# Fitting a minibinder to a nitrogen regulatory protein

A binder at this site had to cover a patch of leucine and alanine while accommodating the arginines, histidines and glutamines around it. Burying hydrocarbon is generally favorable, but polar groups that lose their water need new partners. The target posing this problem was a nitrogen regulatory protein from Hyphomicrobiales.

Target sequence: MTDISQLIAPDAVLAGLKAMSKEQCLDLLARHAAAATGVASDVIATALKRREALGSTGIGNGIAMPHAPIDGLIAPFGLLACLAKPLPFDAVDGEPVDILCLILTPEAGQGQHLNALACVARRLQRPEIREAIRRARHPQDVHAALCES

Starting minibinder, 93 residues: QNFVEEIIEKIREIFKNNEPPNLFENLIFIIVKDFDESNFTKKDIDEFAEALEELLEEFLEEKFKKQGGKMKDYEEGLDFIKELLEEIKEENQ

All structures and binding outcomes here came from a structure prediction model, and none was measured experimentally.

The binder initially met the target mainly through helices 2 and 4. On helix 2, Phe24, Ile28, Phe29 and Val32 covered the nonpolar patch, while Glu25 formed a salt bridge with target Arg51. On helix 4, Glu87 and Glu91 paired with target Arg122. A script chose the swaps, making each variant from the best design so far, the incumbent.

## 1. Val32Pro + Glu37Lys

Val32Pro + Glu37Lys produced a large predicted loss. Val32, in helix 2, had rested against target Ala121, Arg122 and Gln125, whereas proline reached only Arg122. In the following loop, lysine gave up Glu37's hydrogen bond to target Asn61 and found no lasting partner. Proline lacks the backbone NH that helices use for hydrogen bonding, making it a plausible culprit, though neither swap was tested alone.

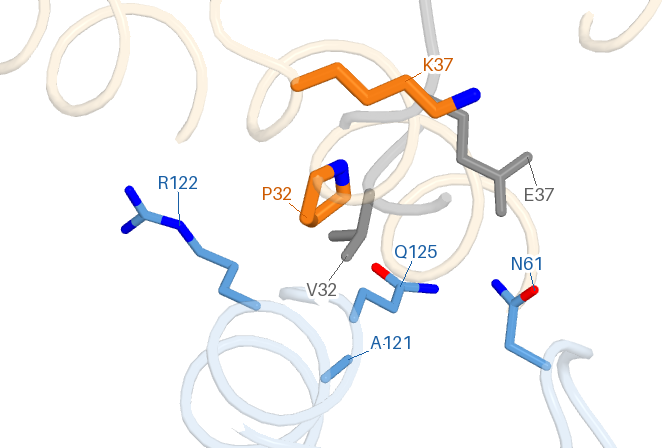
Val32Pro + Glu37Lys near target Asn61, Ala121, Arg122 and Gln125, with old side chains gray, new ones orange and target residues blue. Throughout, dashed lines are the polar contacts of just the one model drawn; some don't hold up in repeat predictions, and the text doesn't count them.

## 2. Pro20Leu + Lys33Asn + Phe80Tyr + Glu91Pro

Computed binding fell steeply with Pro20Leu + Lys33Asn + Phe80Tyr + Glu91Pro. On helix 2, Pro20 had grazed target Gln110 and Lys33 had met Gln125. On helix 4, Phe80 had covered target Leu114, Asn115 and Ala118, and Glu91 had paired with Arg122. The variant could not be placed reliably, so its contacts were unknown. Trading a helical salt bridge for proline may have contributed.

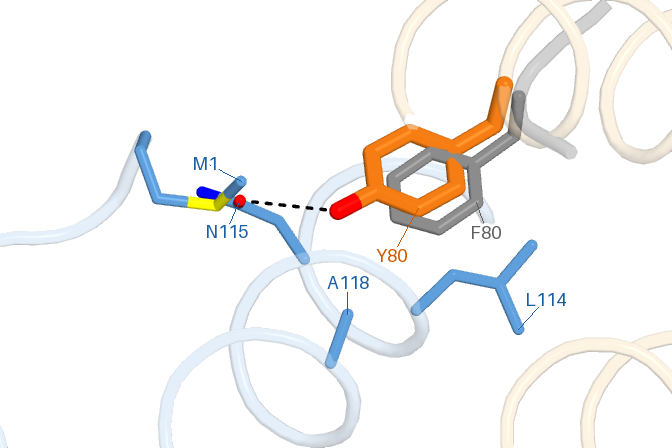
Phe80Tyr with target Met1, Leu114, Asn115 and Ala118.

## 3. Asp79Gln

Asp79Gln left predicted binding essentially unchanged. Neither side chain made a persistent target contact from this spot on helix 4, which probably explains why removing the charge mattered so little. The starting design remained the incumbent.

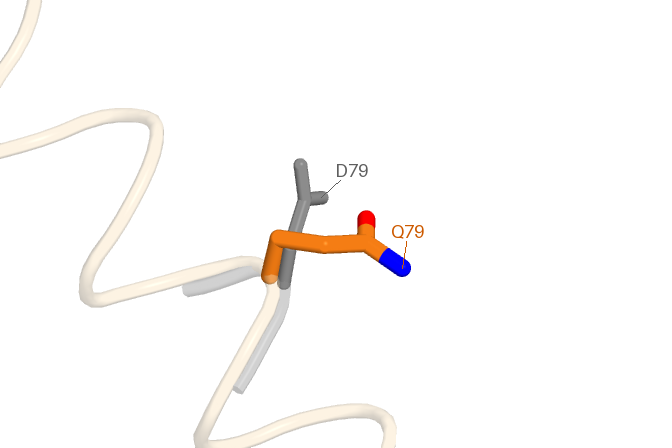
Asp79Gln, with no target residue near enough to draw.

## 4. Glu25Asp + Phe29Met + Lys33Arg + Phe80Val

The modelled interaction became much weaker with Glu25Asp + Phe29Met + Lys33Arg + Phe80Val. Asp25 held on to target Arg51 and His67 but lost His113. Met29 retained target Ile59 and Leu117 while giving up Met65, His67 and Ala121, which the aromatic ring had covered. Arg33 only brushed the target, and Val80 fell short of target Ala118. Losing the broad ring may have been costly, but its effect could not be separated from the rest.

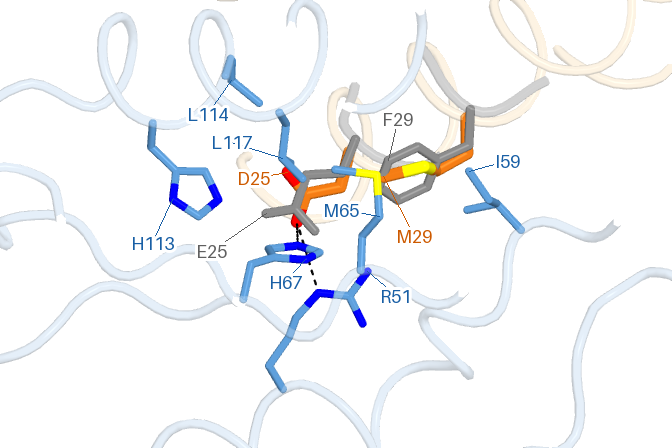
Glu25Asp + Phe29Met among target residues including Arg51, Ile59, Met65, His67 and His113.

## 5. Lys33Arg + Glu37Gln + Phe80Val + Glu91Asp

Lys33Arg + Glu37Gln + Phe80Val + Glu91Asp gave a predicted gain and became the incumbent. Arg33 maintained contact with target Gln125, and Gln37 hydrogen-bonded to that residue's backbone, replacing the bond to target Asn61. The smaller Val80 exchanged target Ala118 for Gly111 while staying against Leu114 and Asn115.

Asp91 preserved the salt bridge to target Arg122, and the binder's unedited Asp36 formed another. A better-seated loop could explain the gain, although no individual swap could be credited.

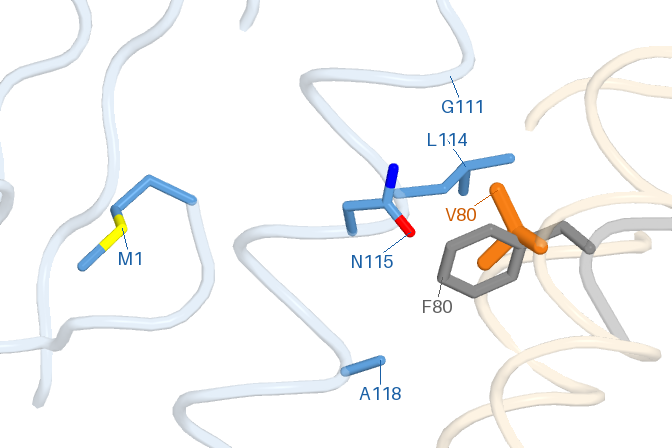
Phe80Val beside target Met1, Gly111, Leu114, Asn115 and Ala118.

## 6. Glu25Asp

On its own, Glu25Asp made no appreciable difference to predicted affinity and was not kept. The shorter acid on helix 2 retained the salt bridge to target Arg51 and the hydrogen bond to His67, while losing His113 and Leu117. Glutamate's extra reach seemed dispensable, suggesting that variant 4's loss involved its other swaps.

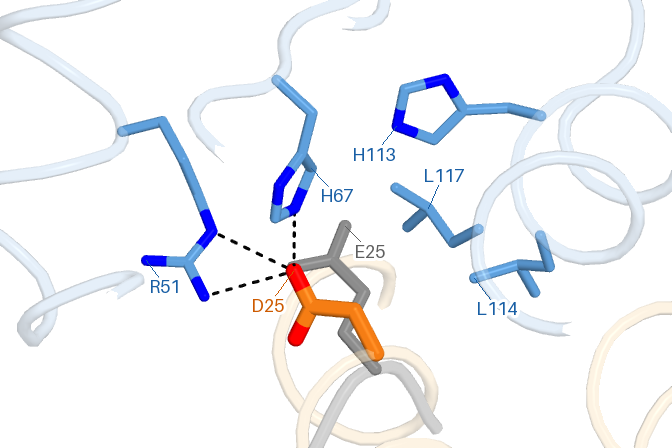
Glu25Asp with target Arg51, His67, His113, Leu114 and Leu117.

## 7. Asn22Val + Phe24Met + Val32Pro + Leu84Met

Predicted binding was reduced by Asn22Val + Phe24Met + Val32Pro + Leu84Met. Val22 and Met24 kept their respective target partners, Leu54 and Leu114. Pro32 lost target Ala121, and Met84 only skimmed Ala118 and Arg122, where leucine had sat firmly against the arginine. Both variants containing Pro32 thus lost ground, consistent with proline disturbing helix 2, though other swaps accompanied it each time.

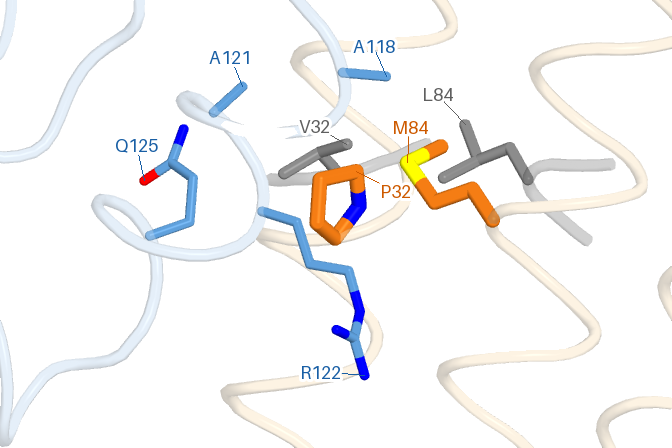
Val32Pro + Leu84Met facing target Ala118, Ala121, Arg122 and Gln125.

## 8. Phe29Tyr + Val80Gln + Leu84Trp + Ile88Tyr

With Phe29Tyr + Val80Gln + Leu84Trp + Ile88Tyr, computed binding went down. Tyr29 lost target His67 but gained Met65 and a backbone hydrogen bond to Gln125. On helix 4, polar Gln80 made only glancing contacts, Trp84 left target Arg122 for Leu114, Asn115 and Ala118, and Tyr88 stayed peripheral.

The binder shifted, separating its Phe24 from target Leu114 and breaking its Glu25 bond to target His113. The bulkier side chains may have won their new contacts at the expense of the existing fit.

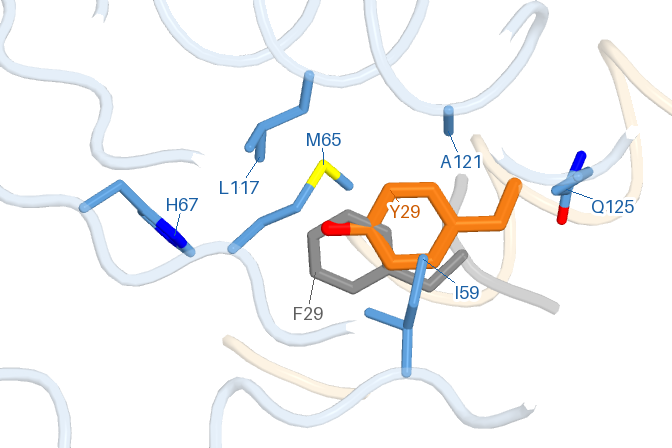
Phe29Tyr amid target Ile59, Met65, His67, Leu117, Ala121 and Gln125.

## 9. Glu25Arg

Predicted affinity decreased sharply with Glu25Arg. Arginine still lay against target His67 and Leu117 and found hydrogen bonds to Thr105 and Gln110. However, the salt bridge to target Arg51 vanished, along with the hydrogen bonds to His67 and His113. Since aspartate had been tolerated, negative charge appeared to be the main requirement here, and a positive side chain would tend to repel the target's arginine.

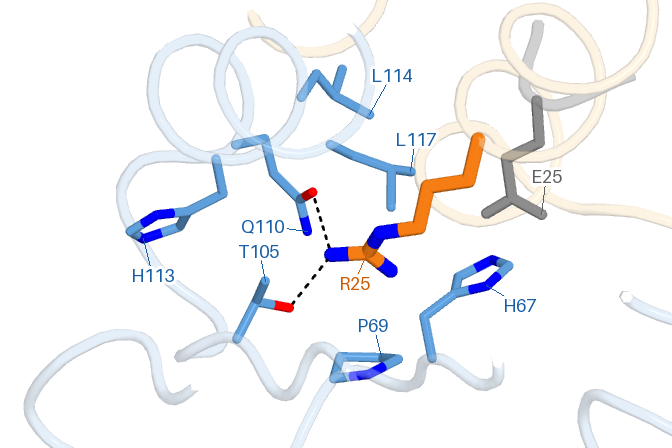
Glu25Arg near target residues including His67, Thr105, Gln110 and His113.

## 10. Ile28Val

Computed binding held about level after Ile28Val, and the incumbent stayed. Isoleucine on helix 2 had touched target Leu114 and Ala118; valine, one carbon smaller, kept only Ala118. Meanwhile, binder Glu25 met target Leu114 and binder Leu84 met target Ala118, perhaps compensating for the trim.

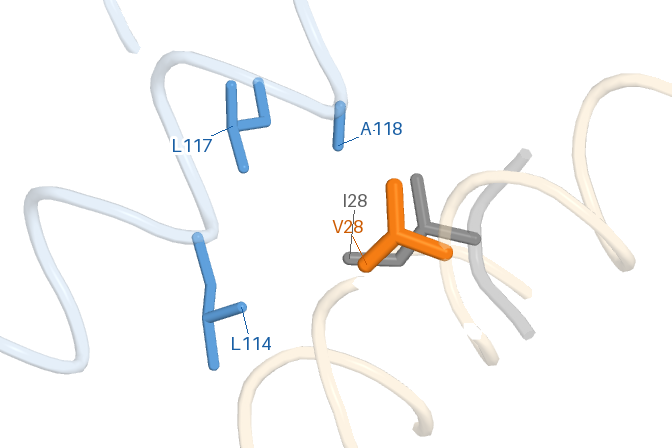
Ile28Val against target Leu114, Leu117 and Ala118.

## 11. Ile28Ser

Ile28Ser brought a large predicted loss. Serine scarcely reached target Leu114 and Ala118, both of which isoleucine had covered. Set beside the valine result, this suggested that the position needed enough nonpolar bulk: a small hydroxyl side chain would leave a gap and gain little from hydrocarbon neighbors.

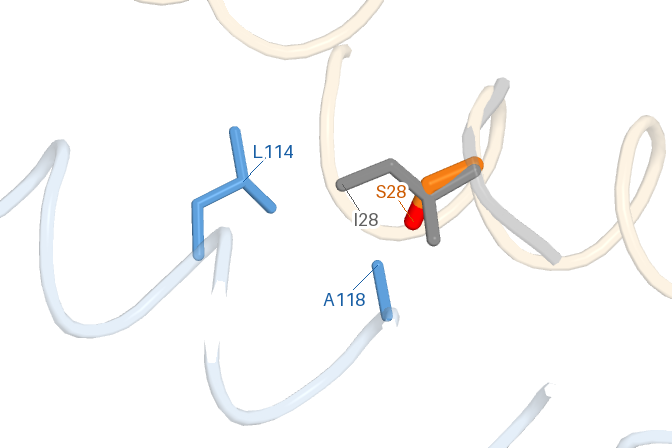
Ile28Ser opposite target Leu114 and Ala118.

## 12. Asn22Ile

The modelled interaction got stronger with Asn22Ile, which was carried forward. Asparagine, early in helix 2, had leaned on target Leu54, and isoleucine added contact with Arg51. Arginine has a hydrocarbon stem beneath its charged tip, so that stem and the nearby leucine plausibly offered a good surface for a branched, nonpolar side chain.

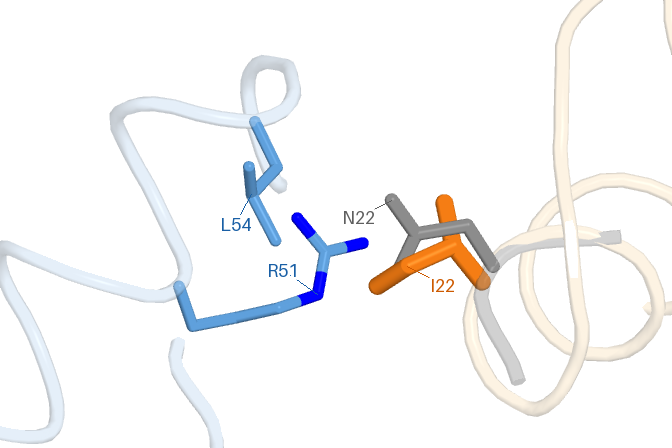
Asn22Ile alongside target Arg51 and Leu54.

## 13. Lys10Glu + Asn18Ser

Lys10Glu + Asn18Ser improved predicted binding, and both swaps joined the incumbent. Neither position, in helix 1 and the following loop respectively, had a steady target partner before or after. Elsewhere, binder Phe29 exchanged target Leu117 for Met65, binder Leu84 gained target Ala118, and binder Pro21 and Arg33 loosened their hold. These contacts did not clearly explain the gain.

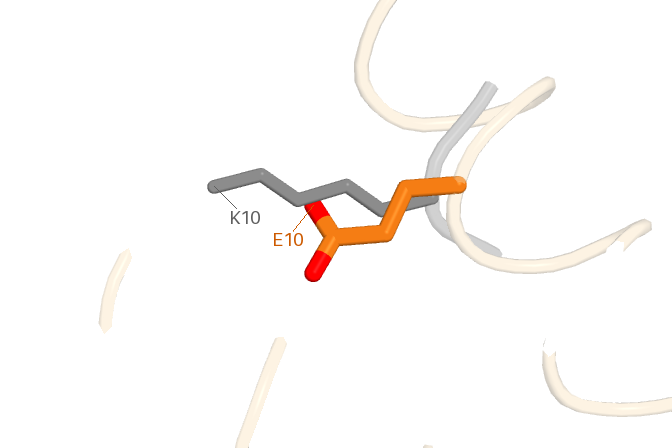
Lys10Glu, with no target residue within drawing distance.

## 14. Lys16Glu

Predicted affinity stayed about the same with Lys16Glu, so it was not adopted. This helix 1 position had no stable target contact with either charge, although binder Asp73 settled against target Gln110. Simply making the binder more negative was apparently not enough for a gain.

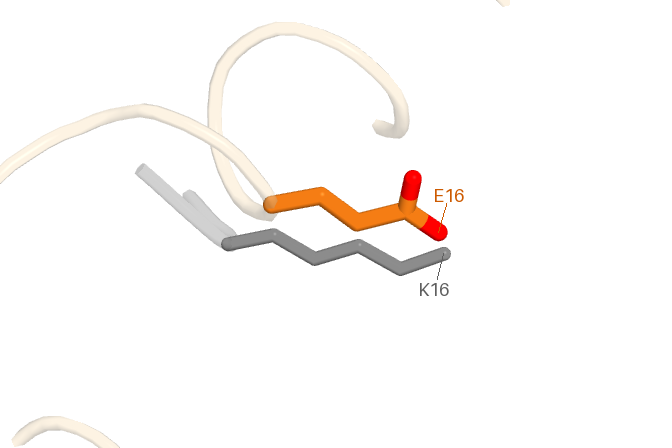
Lys16Glu, with no target residue close enough to show.

## 15. Ile28Thr + Asp36Ala + Gly77Asp + Ile88Leu

A predicted loss followed Ile28Thr + Asp36Ala + Gly77Asp + Ile88Leu. The more polar Thr28 kept target Ala118 but lost Leu114. Ala36 touched target Gln125 in place of the loop's salt bridge to Arg122. On helix 4, Asp77 brought a charge against target Leu114, while Leu88 remained marginal.

Binder Asp73 and Glu76 also lost hydrogen bonds to target Gln110. Poorer nonpolar coverage and missing polar bonds could both have contributed.

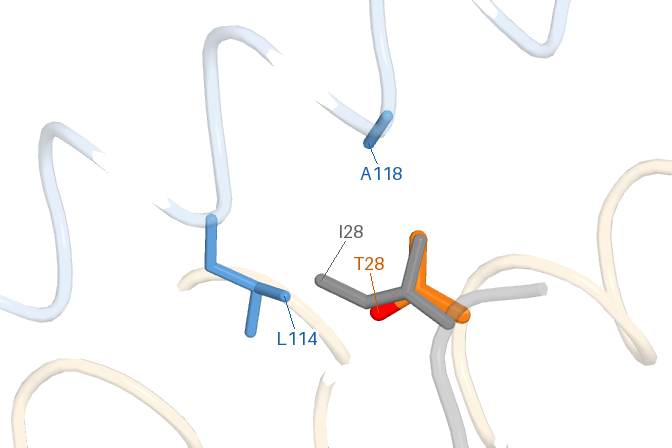
Ile28Thr next to target Leu114 and Ala118.

## 16. Ile14Val

Ile14Val had little effect on computed binding, leaving the incumbent in place. Neither residue engaged the target consistently from helix 1, and the binder seemed to tolerate this small, conservative trim.

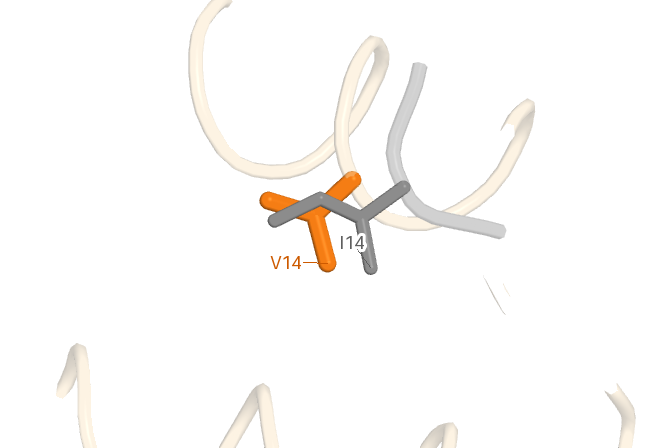
Ile14Val, too far from the target for any of its residues to be drawn.

## 17. Glu76Leu

Glu76Leu weakened the modelled interaction. From helix 4, glutamate had hydrogen-bonded to the backbone of target Gln110 and Gly111. Leucine rested against Gln110, but its side chain could form no such bonds. Binder Asp73 also lost its backbone hydrogen bond to target Gln110, and binder Val80 parted from Gly111, suggesting that the glutamate had helped secure this edge of the interface.

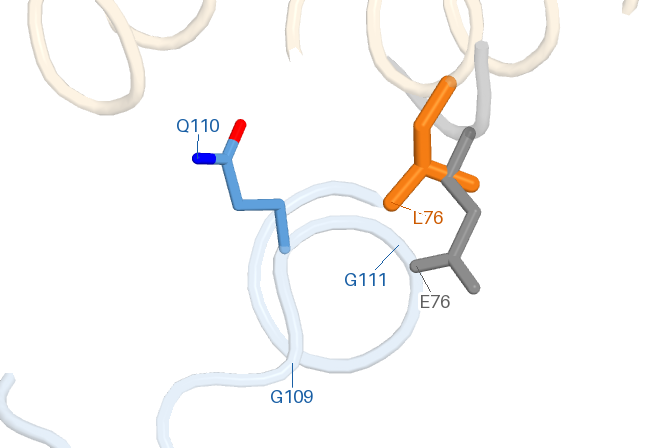
Glu76Leu by target Gly109, Gln110 and Gly111.

## 18. Ile28Pro + Arg33Gln + Asp36Asn + Leu84Trp

Predicted binding was greatly reduced with Ile28Pro + Arg33Gln + Asp36Asn + Leu84Trp. Pro28 still touched target Leu114 and Ala118 and added Leu117, while Gln33 reached target Val92. Neutral Asn36 lost the salt bridge to target Arg122, and Trp84 spread across Ala121, Arg122 and Gln125.

The binder moved, pulling its Phe29 and Val32 away from target Ala121. A mid-helix proline, a missing charge and crowding by tryptophan were all possible causes.

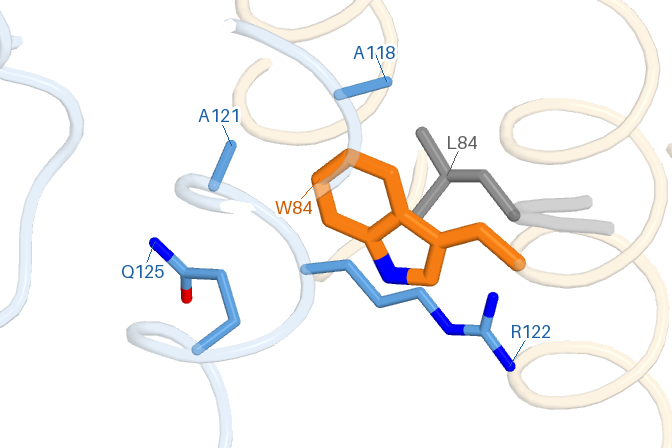
Leu84Trp with target Ala118, Ala121, Arg122 and Gln125, the old binder superimposed on the new pose.

## The resulting design

Variant 13 was the best overall, a large predicted gain over the start. It carried Lys10Glu + Asn18Ser + Asn22Ile + Lys33Arg + Glu37Gln + Phe80Val + Glu91Asp, and its interface was modelled with confidence.

Final sequence: QNFVEEIIEEIREIFKNSEPPILFENLIFIIVRDFDQSNFTKKDIDEFAEALEELLEEFLEEKFKKQGGKMKDYEEGLDVIKELLEEIKEDNQ

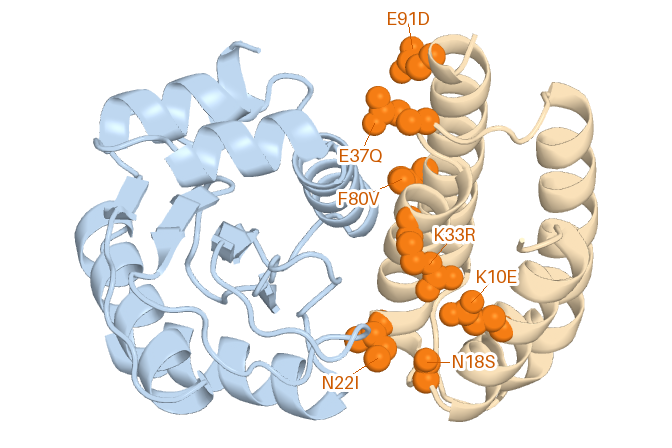
The final complex, with the target pale blue, the binder pale orange and side chains that differ from the start as orange spheres.

## What this target wants from a binder

The predictions favored a nonpolar face on helix 2: Ile22 against target Arg51 and Leu54, Phe24 and Ile28 around target Leu114, Phe29 across target Ile59, Met65 and His67, and Val32 beside target Ala121. Single swaps supported isoleucine at 22 and either isoleucine or valine at 28. Val80 and Leu84 extended this face from helix 4, although they, like positions 24, 29 and 32, were varied only in combinations.

Around that face, the modelled interface relied on acids. Binder position 25 accepted glutamate or aspartate opposite target Arg51 and His67, and binder Glu76 held the target backbone at Gln110 and Gly111. The binder's Asp36, Glu87 and Asp91 surrounded target Arg122, with their individual contributions untested.

The clearest things to avoid for predicted binding were a positive charge at 25, a small polar residue at 28 and a nonpolar replacement at 76. Combined swaps argued more tentatively against new prolines in the contacting helices, tryptophan at 84 and removing the acid at 36.